# Designing a minibinder against a Bacillota restriction endonuclease domain-containing protein

A tyrosine on a helix, offering a broad aromatic face beside a leucine and a methionine, marks the binding site on this restriction endonuclease domain-containing protein from Bacillota. Nearby strands add more nonpolar side chains, along with a lysine and an arginine.

Target sequence: MAEEKATVGGKYLEYKGKPLVREGDTICYGDMTDKYVLILEIMSYKEVDGVSVPDDIFIQIINPKNSGDIKNQGSKKGLYDAMGIGLVWLERALM

Starting minibinder, 65 residues: NSYRELEEIIEQKIERLAEIFGVSEDFVEVTYEEESEDGKYLYVTLTVRHGGHEMDFVFRIPLEQ

Here is the predicted structure of the unmutated complex.
């Protein structure tokens, strides 16, 4: 896991000790050894000033070892708001 | 040189945040810097700002001695 993170160059970022990674339309944040992680699924895009930006976002706080174990989930418009709320939900889930 | 290493670390974080949000690096700025009380860390705020939206990410970067 740590060695894999060291070799993944592109879309990996360590934030507050946990990896933040984007693969296509999926953004993942969290330590796989924790009970829960944050998943953001980009469900659609819209154009803003000629640029395609994420629009409908599905947010999940899930157990990475059992995807049927869902602590919280919901929808939000825009990646900025979805990320902000998702980080709060994850923080609360790991308390 | 610790300055070069620190700049490279920040630039890498800028690149990664831009990739996460799907925006140009021009939309990720260093908006705040503060050295910790003990001098061991630099706190850096990167702000991603596009289309009337923004979000701040605060990083703690070890300072070399």
């Amino acid at each position: 896991m740590a060695e894999e993170k060291a070799t993944v160059g592109g879309k990996y970022l360590e934030y507050k000790g946990k990896p933040l990674v984007r693969e296509g339309d999926t953004i993942c944040y969290g330590d796989m050894t924790d009970k829960y992680v944050l998943i953001l699924e980009i469900m659609s895009y819209k154009e803003v000033d000629g640029v395609s930006v994420p629009d409908d976002i599905f947010i999940q706080i899930i157990n990475p070892k059992n995807s049927g174990d869902i602590k919280n989930q919901g929808s939000k418009k825009g990646l900025y708001d979805a990320m902000g709320i998702g980080l709060v939900w994850l923080e609360r889930a790991l308390m | 040189n610790s300055y070069r290493e620190l700049e490279e670390i920040i630039e890498q974080k800028i690149e990664r945040l831009a990739e996460i949000f799907g925006v140009s690096e021009d939309f990720v700025e260093v908006t705040y810097e503060e050295e910790s009380e003990d001098g061991k860390y630099l706190y850096v705020t990167l702000t991603v700002r596009h289309g009337g939206h923004e979000m701040d990410f605060v990083f703690r970067i070890p300072l070399e001695q």

At the start, binder residues Phe21, Val48 and His53 gather around that tyrosine, target Tyr80. The binder's first helix lies along target Lys11, Tyr12 and Leu13, while its third strand reaches target Tyr15 and Met83. All structures and outcomes here are predictions from a structural model and have not been verified by measurement. Each variant changes the binder and is compared with the running best from which it is made.

## 1. Phe21Arg

Phe21Arg is predicted to be strongly deleterious. From the first helix, the phenylalanine rests against target Leu79, Tyr80 and Met83; with arginine, the model finds no reliable placement for the binder. The likely cost is putting a charge into a nonpolar patch. The starting design remains the running best.

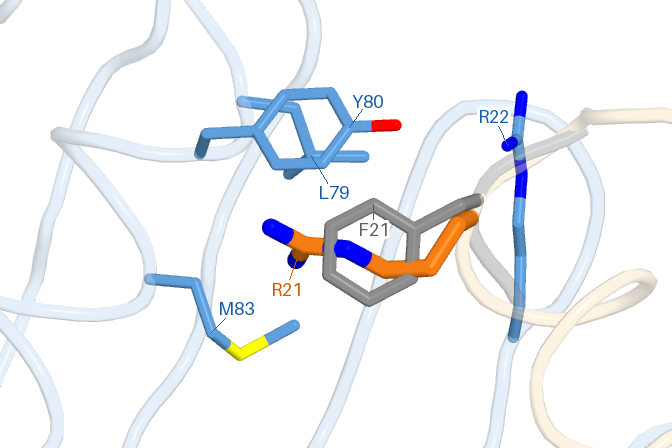
Phe21Arg laid onto the earlier design's pose, with the old side chain gray, the new one orange, and target Arg22, Leu79, Tyr80 and Met83 blue. Throughout, dashed lines are the polar contacts of just the one model drawn; the text goes by what most predictions agree on, which may be fewer bonds.

## 2. Arg16Gly

Predicted affinity is about the same with Arg16Gly. This first-helix arginine hydrogen-bonds to the backbone of target Gly10 and Tyr12 and lies against Lys11, Tyr12 and Leu13, whereas glycine only grazes Leu13. The contacts do not explain why losing so much costs so little. The change is not kept.

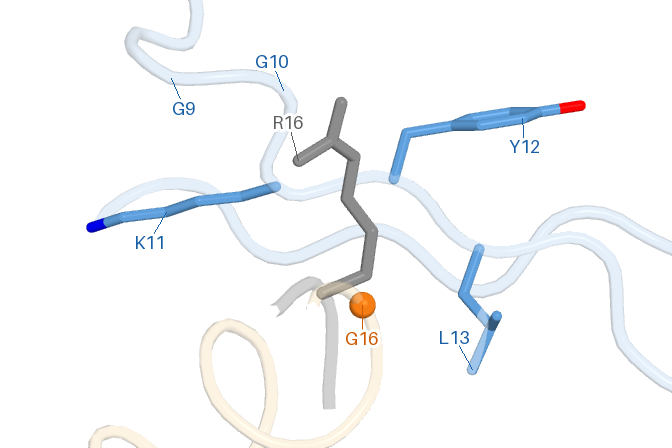
Arg16Gly beside the target stretch from Gly9 to Leu13.

## 3. Leu17Met, Ile20Asp and His53Leu

Together, Leu17Met, Ile20Asp and His53Leu are expected to reduce affinity greatly. In the first helix, methionine nearly loses the leucine's contact with target Leu13. Aspartate forms a salt bridge to target Arg22, but gives up the isoleucine's packing with Lys11, Leu20, Val21, Arg22 and Ile27. On the third strand, Leu53 still meets target Tyr80 and adds a backbone hydrogen bond to it.

The binder shifts, and its Lys13 and Arg16 lose their packing with target Leu13. New polar contacts seem not to repay the lost nonpolar ones, though no single change can be blamed. None is kept.

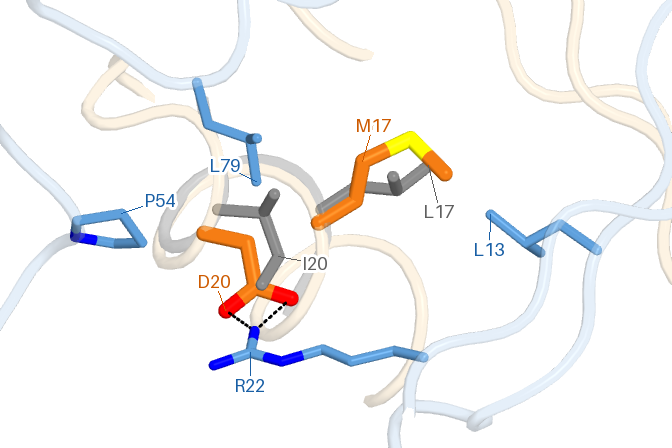
Ile20Asp and Leu17Met with target Leu13, Arg22, Pro54 and Leu79, the old binder laid onto the new pose.

## 4. His53Trp

The modelled interaction gets much weaker with His53Trp. Histidine on the third strand leans on target Tyr80, but the tryptophan variant has no dependable bound arrangement. Its larger double ring may not fit there, and histidine stays.

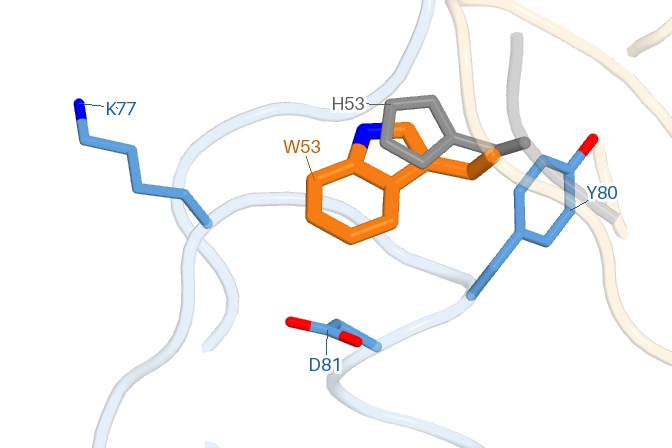
His53Trp near target Lys77, Tyr80 and Asp81.

## 5. Val48Pro

Val48Pro is computed to be favorable. Proline keeps the valine's contact from the second strand to target Tyr80, and the gains appear elsewhere: binder His50 reaches target Val48, binder Met55 reaches target Leu87, and binder Val58 makes a backbone hydrogen bond to target Tyr15. Proline often disrupts strands, but here its restricted backbone may settle the sheet against the target. This variant becomes the running best.

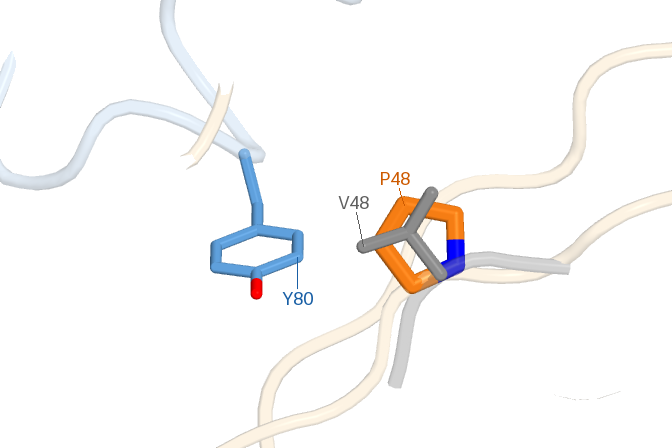
Val48Pro next to target Tyr80.

## 6. His53Glu

Predicted affinity decreases with His53Glu. Glutamate touches target Tyr80 as histidine does, and contacts are even added between binder Ile20 and target Lys11 and between binder Met55 and target Tyr80. A carboxylate may be a poorer partner for the aromatic ring, although the contacts alone show no loss. The change is dropped.

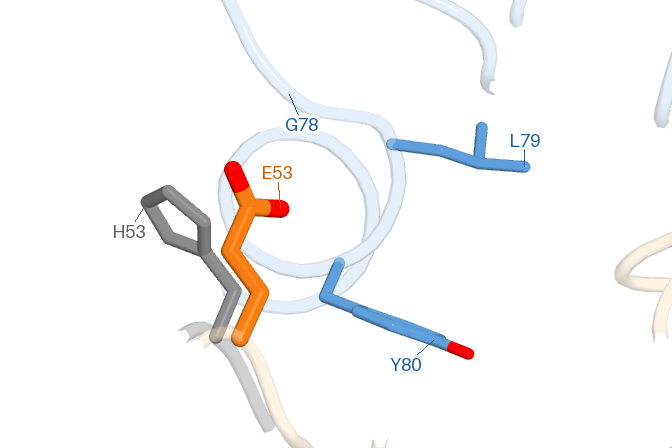
His53Glu with target Gly78, Leu79 and Tyr80.

## 7. His53Tyr

His53Tyr is computed to be highly unfavorable. Tyrosine preserves the contact with target Tyr80 and hydrogen-bonds to target Lys46. However, binder Met55 trades target Leu87 for Tyr80, binder His50 loses target Val48, and binder Lys13 loses target Leu13. With tryptophan and glutamate also faring poorly, histidine's compact, polar ring may be what suits this position. It is retained.

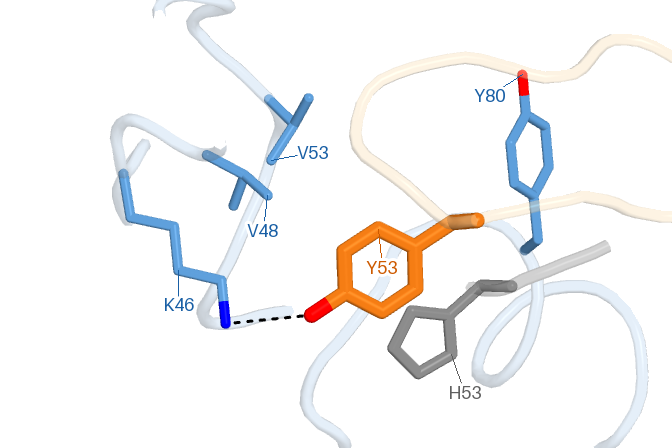
His53Tyr among target Lys46, Val48, Val53 and Tyr80.

## 8. Gly22Glu, Gly51Leu and Met55Ile

With Gly22Glu, Gly51Leu and Met55Ile, the modelled interaction gets stronger. Both glycines sit in loops and hardly reach the target. Glu22 now forms salt bridges with target Lys11 and Arg22, while Leu51 supplies a nonpolar partner for target Val48. On the third strand, Ile55 keeps the methionine's contact with target Met83 and exchanges Gly84 and Leu87 for Tyr80. Binder His50 lets go of target Val48 and Val51.

Matching charges and added nonpolar contact could both help, but their shares cannot be separated. All three changes join Pro48 in the running best.

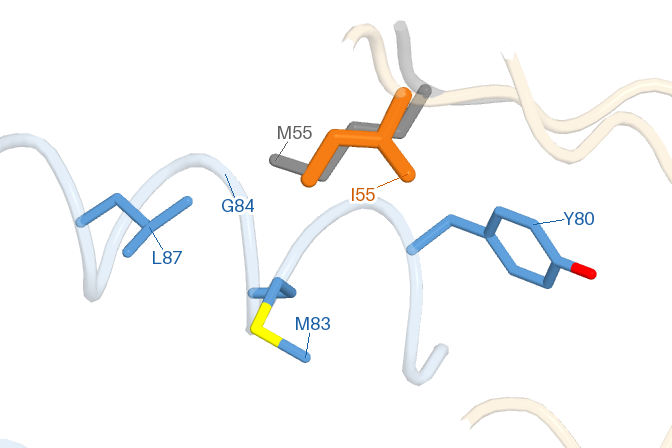
Met55Ile with target Tyr80, Met83, Gly84 and Leu87.

## 9. His50Phe

His50Phe is expected to reduce affinity sharply. In the running best, this second-strand histidine contacts target Tyr80. Phenylalanine touches both Tyr80 and target Val51, but the binder moves on the target. The larger, nonpolar ring may win its extra contact at the expense of the overall fit, and it is not adopted.

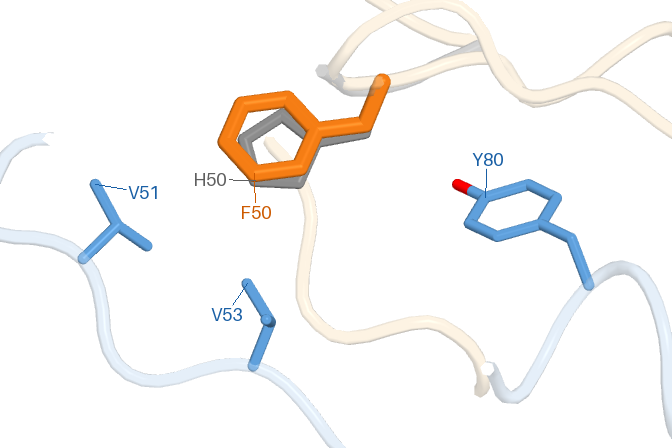
His50Phe beside target Val51, Val53 and Tyr80.

## 10. Arg16Gln

Arg16Gln brings a large decrease in predicted affinity. From the first helix, both side chains lie against target Tyr12 and Leu13, so the contacts offer no explanation. A simple need for positive charge does not fit either, since glycine is tolerated here in the starting design, albeit with different residues elsewhere. Arginine stays.

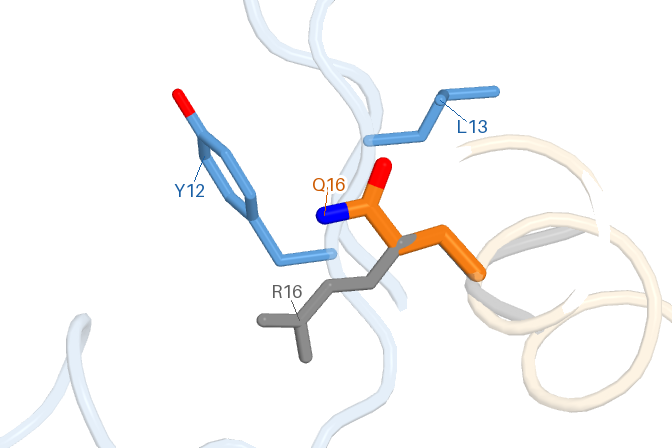
Arg16Gln alongside target Tyr12 and Leu13.

## 11. Glu19Trp, Phe21Tyr and Ile55Val

The combination of Glu19Trp, Phe21Tyr and Ile55Val is predicted to be deleterious. In the first helix, tryptophan settles against target Lys11, which glutamate only brushes. Tyr21 keeps target Leu79 and Tyr80 and hydrogen-bonds to the Leu79 backbone. Yet both Tyr21 and the shorter Val55 lose target Met83.

Binder Phe57 picks up that methionine, and binder Arg16 bonds to the backbone of target Tyr12. Poorer packing around target Met83 may still outweigh these gains. The set is discarded.

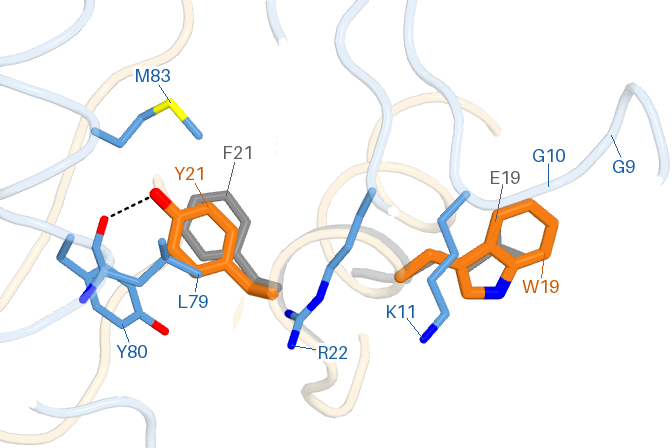
Phe21Tyr and Glu19Trp with target residues including Lys11, Leu79, Tyr80 and Met83.

## 12. Glu54Ser

Glu54Ser is predicted to be neutral. Either side chain makes only glancing contact with target Tyr80. Side chains alternate direction along a strand, so this third-strand position probably points away from the surface that binder His53 and Ile55 engage. The running best is unchanged.

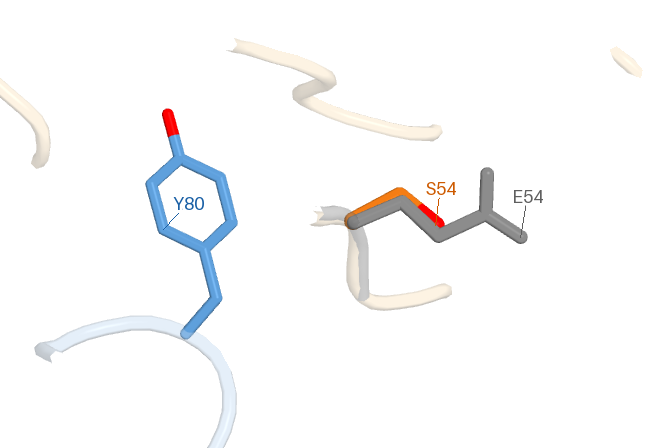
Glu54Ser near target Tyr80.

## 13. Tyr3Ile

The modelled interaction is essentially unchanged by Tyr3Ile. This position lies early in the first helix, where neither residue makes lasting contact with the target, which probably explains the tolerance. The change is not carried forward.

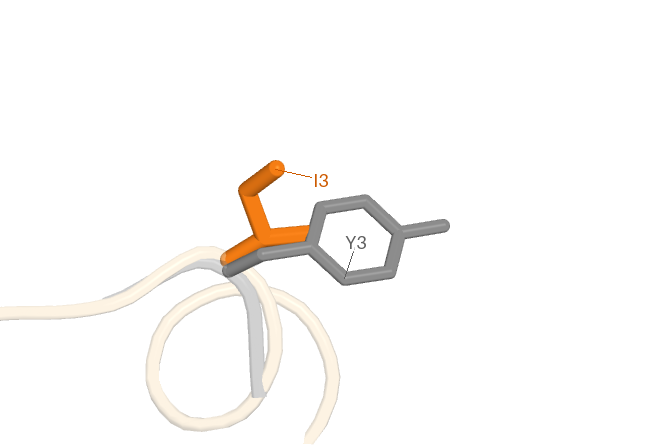
Tyr3Ile, with no target residue close enough to be drawn.

## 14. Arg16Phe, Pro48Met and His50Leu

Arg16Phe, Pro48Met and His50Leu are jointly computed to be very unfavorable. In the running best, Arg16 meets target Tyr12 and Leu13, while Pro48 and His50 meet target Tyr80. The variant cannot be placed with confidence. Disturbing the first helix and second strand at once may undermine both parts of the interface, and none of the changes is kept.

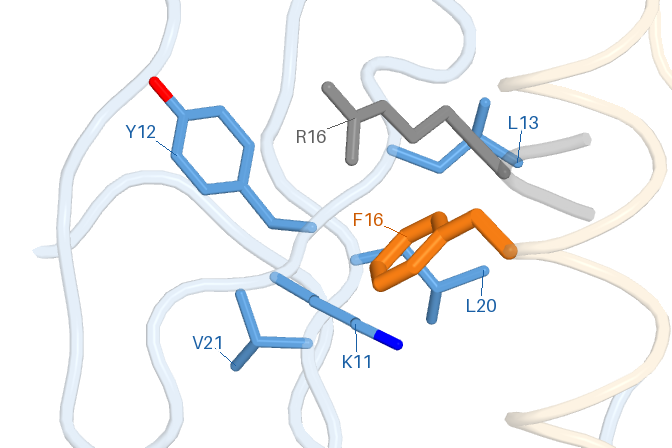
Arg16Phe with target Lys11, Tyr12, Leu13, Leu20 and Val21.

## 15. Glu19Gln, Phe57Leu and Phe59Arg

Predicted affinity decreases steeply with Glu19Gln, Phe57Leu and Phe59Arg. Glu19 scarcely reaches target Lys11, but both third-strand phenylalanines contact target Tyr15, and Phe59 also covers target Leu13. No convincing complex emerges for the variant. Removing both rings and bringing a charge to this nonpolar surface is a plausible cause, though not an isolated one. The running best stands.

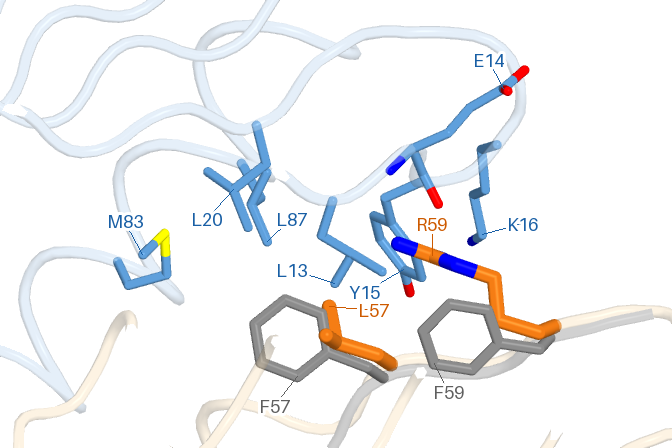
Phe57Leu and Phe59Arg laid onto the earlier design's pose, with target residues including Leu13, Tyr15, Met83 and Leu87.

## 16. Phe21Trp, Leu51Val and Val58Trp

Combining Phe21Trp, Leu51Val and Val58Trp is predicted to be severely deleterious. The binder's position becomes uncertain, leaving only the old contacts as a guide. Trp21 may crowd target Leu79, Tyr80 and Met83, and the shorter loop valine may fall short of target Val48. Binder Val58 bonds to target Tyr15 through its backbone, so tryptophan there could act indirectly by disturbing the strand. All three are dropped.

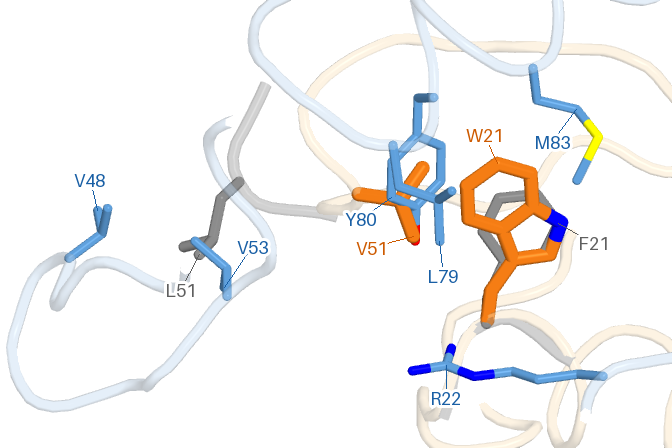
Phe21Trp and Leu51Val laid onto the earlier design's pose, with target residues including Val48, Leu79, Tyr80 and Met83.

## 17. Leu17Met, Glu19Asp and Phe59Met

The modelled interaction gets far weaker with Leu17Met, Glu19Asp and Phe59Met. Leu17 and Phe59 converge on target Leu13 from helix and strand, with Phe59 also touching target Tyr15, while Glu19 is peripheral. The variant has no well-defined binding mode. Flexible methionines may cover this patch less snugly, and aspartate tends to destabilize helices, but either explanation is an inference. Nothing is carried forward.

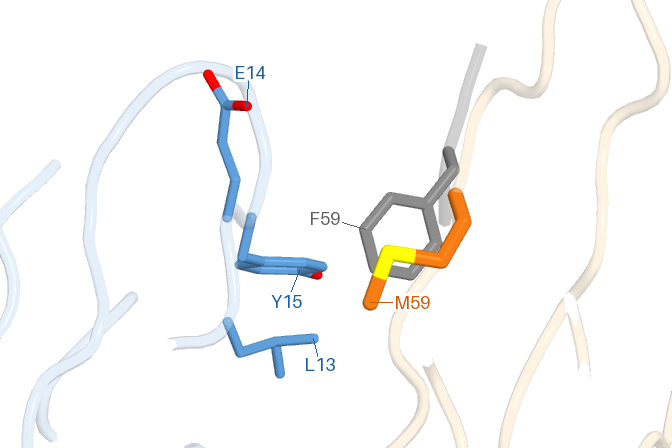
Phe59Met beside target Leu13, Glu14 and Tyr15.

## 18. Phe21Gln, Glu22Gln and Phe59Ile

Phe21Gln, Glu22Gln and Phe59Ile are expected to reduce affinity by a wide margin. They remove the ring facing target Leu79, Tyr80 and Met83, the loop charge paired with target Lys11 and Arg22, and the ring over target Leu13 and Tyr15. The model yields no trustworthy complex, and any of these losses could contribute. The variant is set aside.

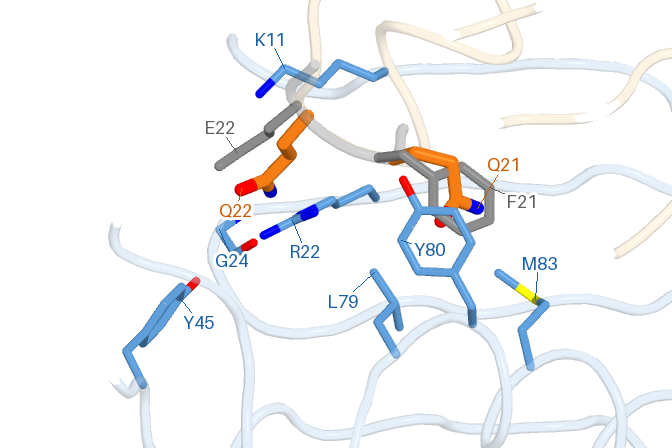
Phe21Gln and Glu22Gln laid onto the earlier design's pose, with target residues including Lys11, Arg22, Leu79, Tyr80 and Met83.

## 19. Phe57Asn

Phe57Asn is computed to be strongly unfavorable. The third-strand phenylalanine lies against target Tyr15, and with asparagine the binder no longer docks reliably. A small polar amide probably cannot replace the ring's nonpolar surface, whether in meeting the target or in supporting the binder's own fold. Phenylalanine stays.

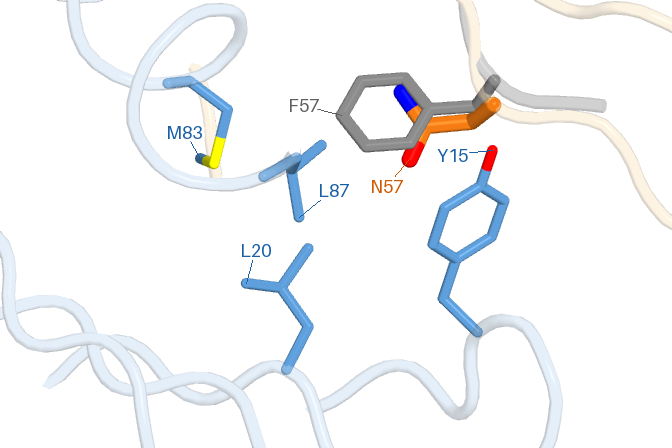
Phe57Asn laid onto the earlier design's pose, with target Tyr15, Leu20, Met83 and Leu87.

## The final design

The overall best is variant 8, which carries Gly22Glu, Val48Pro, Gly51Leu and Met55Ile. Its modelled interaction is much stronger than that of the starting design, and its interface is predicted with confidence.

Final sequence: NSYRELEEIIEQKIERLAEIFEVSEDFVEVTYEEESEDGKYLYVTLTPRHLGHEIDFVFRIPLEQ

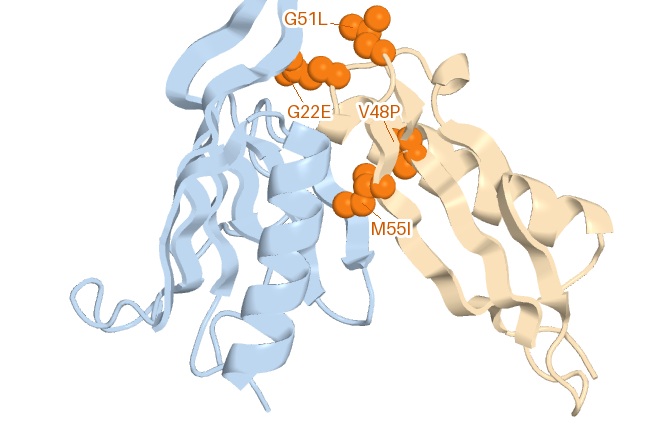
The whole final complex, with the target pale blue, the binder pale orange, and side chains that differ from the start as orange spheres.

## What this target wants from a binder

The predictions favor nonpolar cover for two patches. Target Leu79, Tyr80 and Met83 take binder Phe21, with Pro48, His50, His53 and Ile55 clustered around the tyrosine. Target Leu13 and Tyr15 take binder Leu17, Phe57 and Phe59, along with a backbone hydrogen bond from Val58. Single changes support phenylalanine at binder positions 21 and 57, proline at 48, and histidine at 50 and 53. The case for Leu17, Ile20, Ile55 and Phe59 rests on contacts and combined changes.

Around these patches, the predictions favor an acidic residue at binder position 22 facing target Lys11 and Arg22, and a leucine at 51 facing target Val48, although these are supported only together with Ile55. Binder position 16 gives mixed evidence, so arginine is the cautious choice. Positions 3 and 54 tolerate the changes tried.

The changes to avoid, on these predictions, are charged or strongly polar replacements for the interface phenylalanines, larger rings in place of either histidine, and glutamate at position 53. An added hydrogen bond or salt bridge is not enough by itself: several variants gain one while losing nonpolar contacts, and their predicted affinity decreases.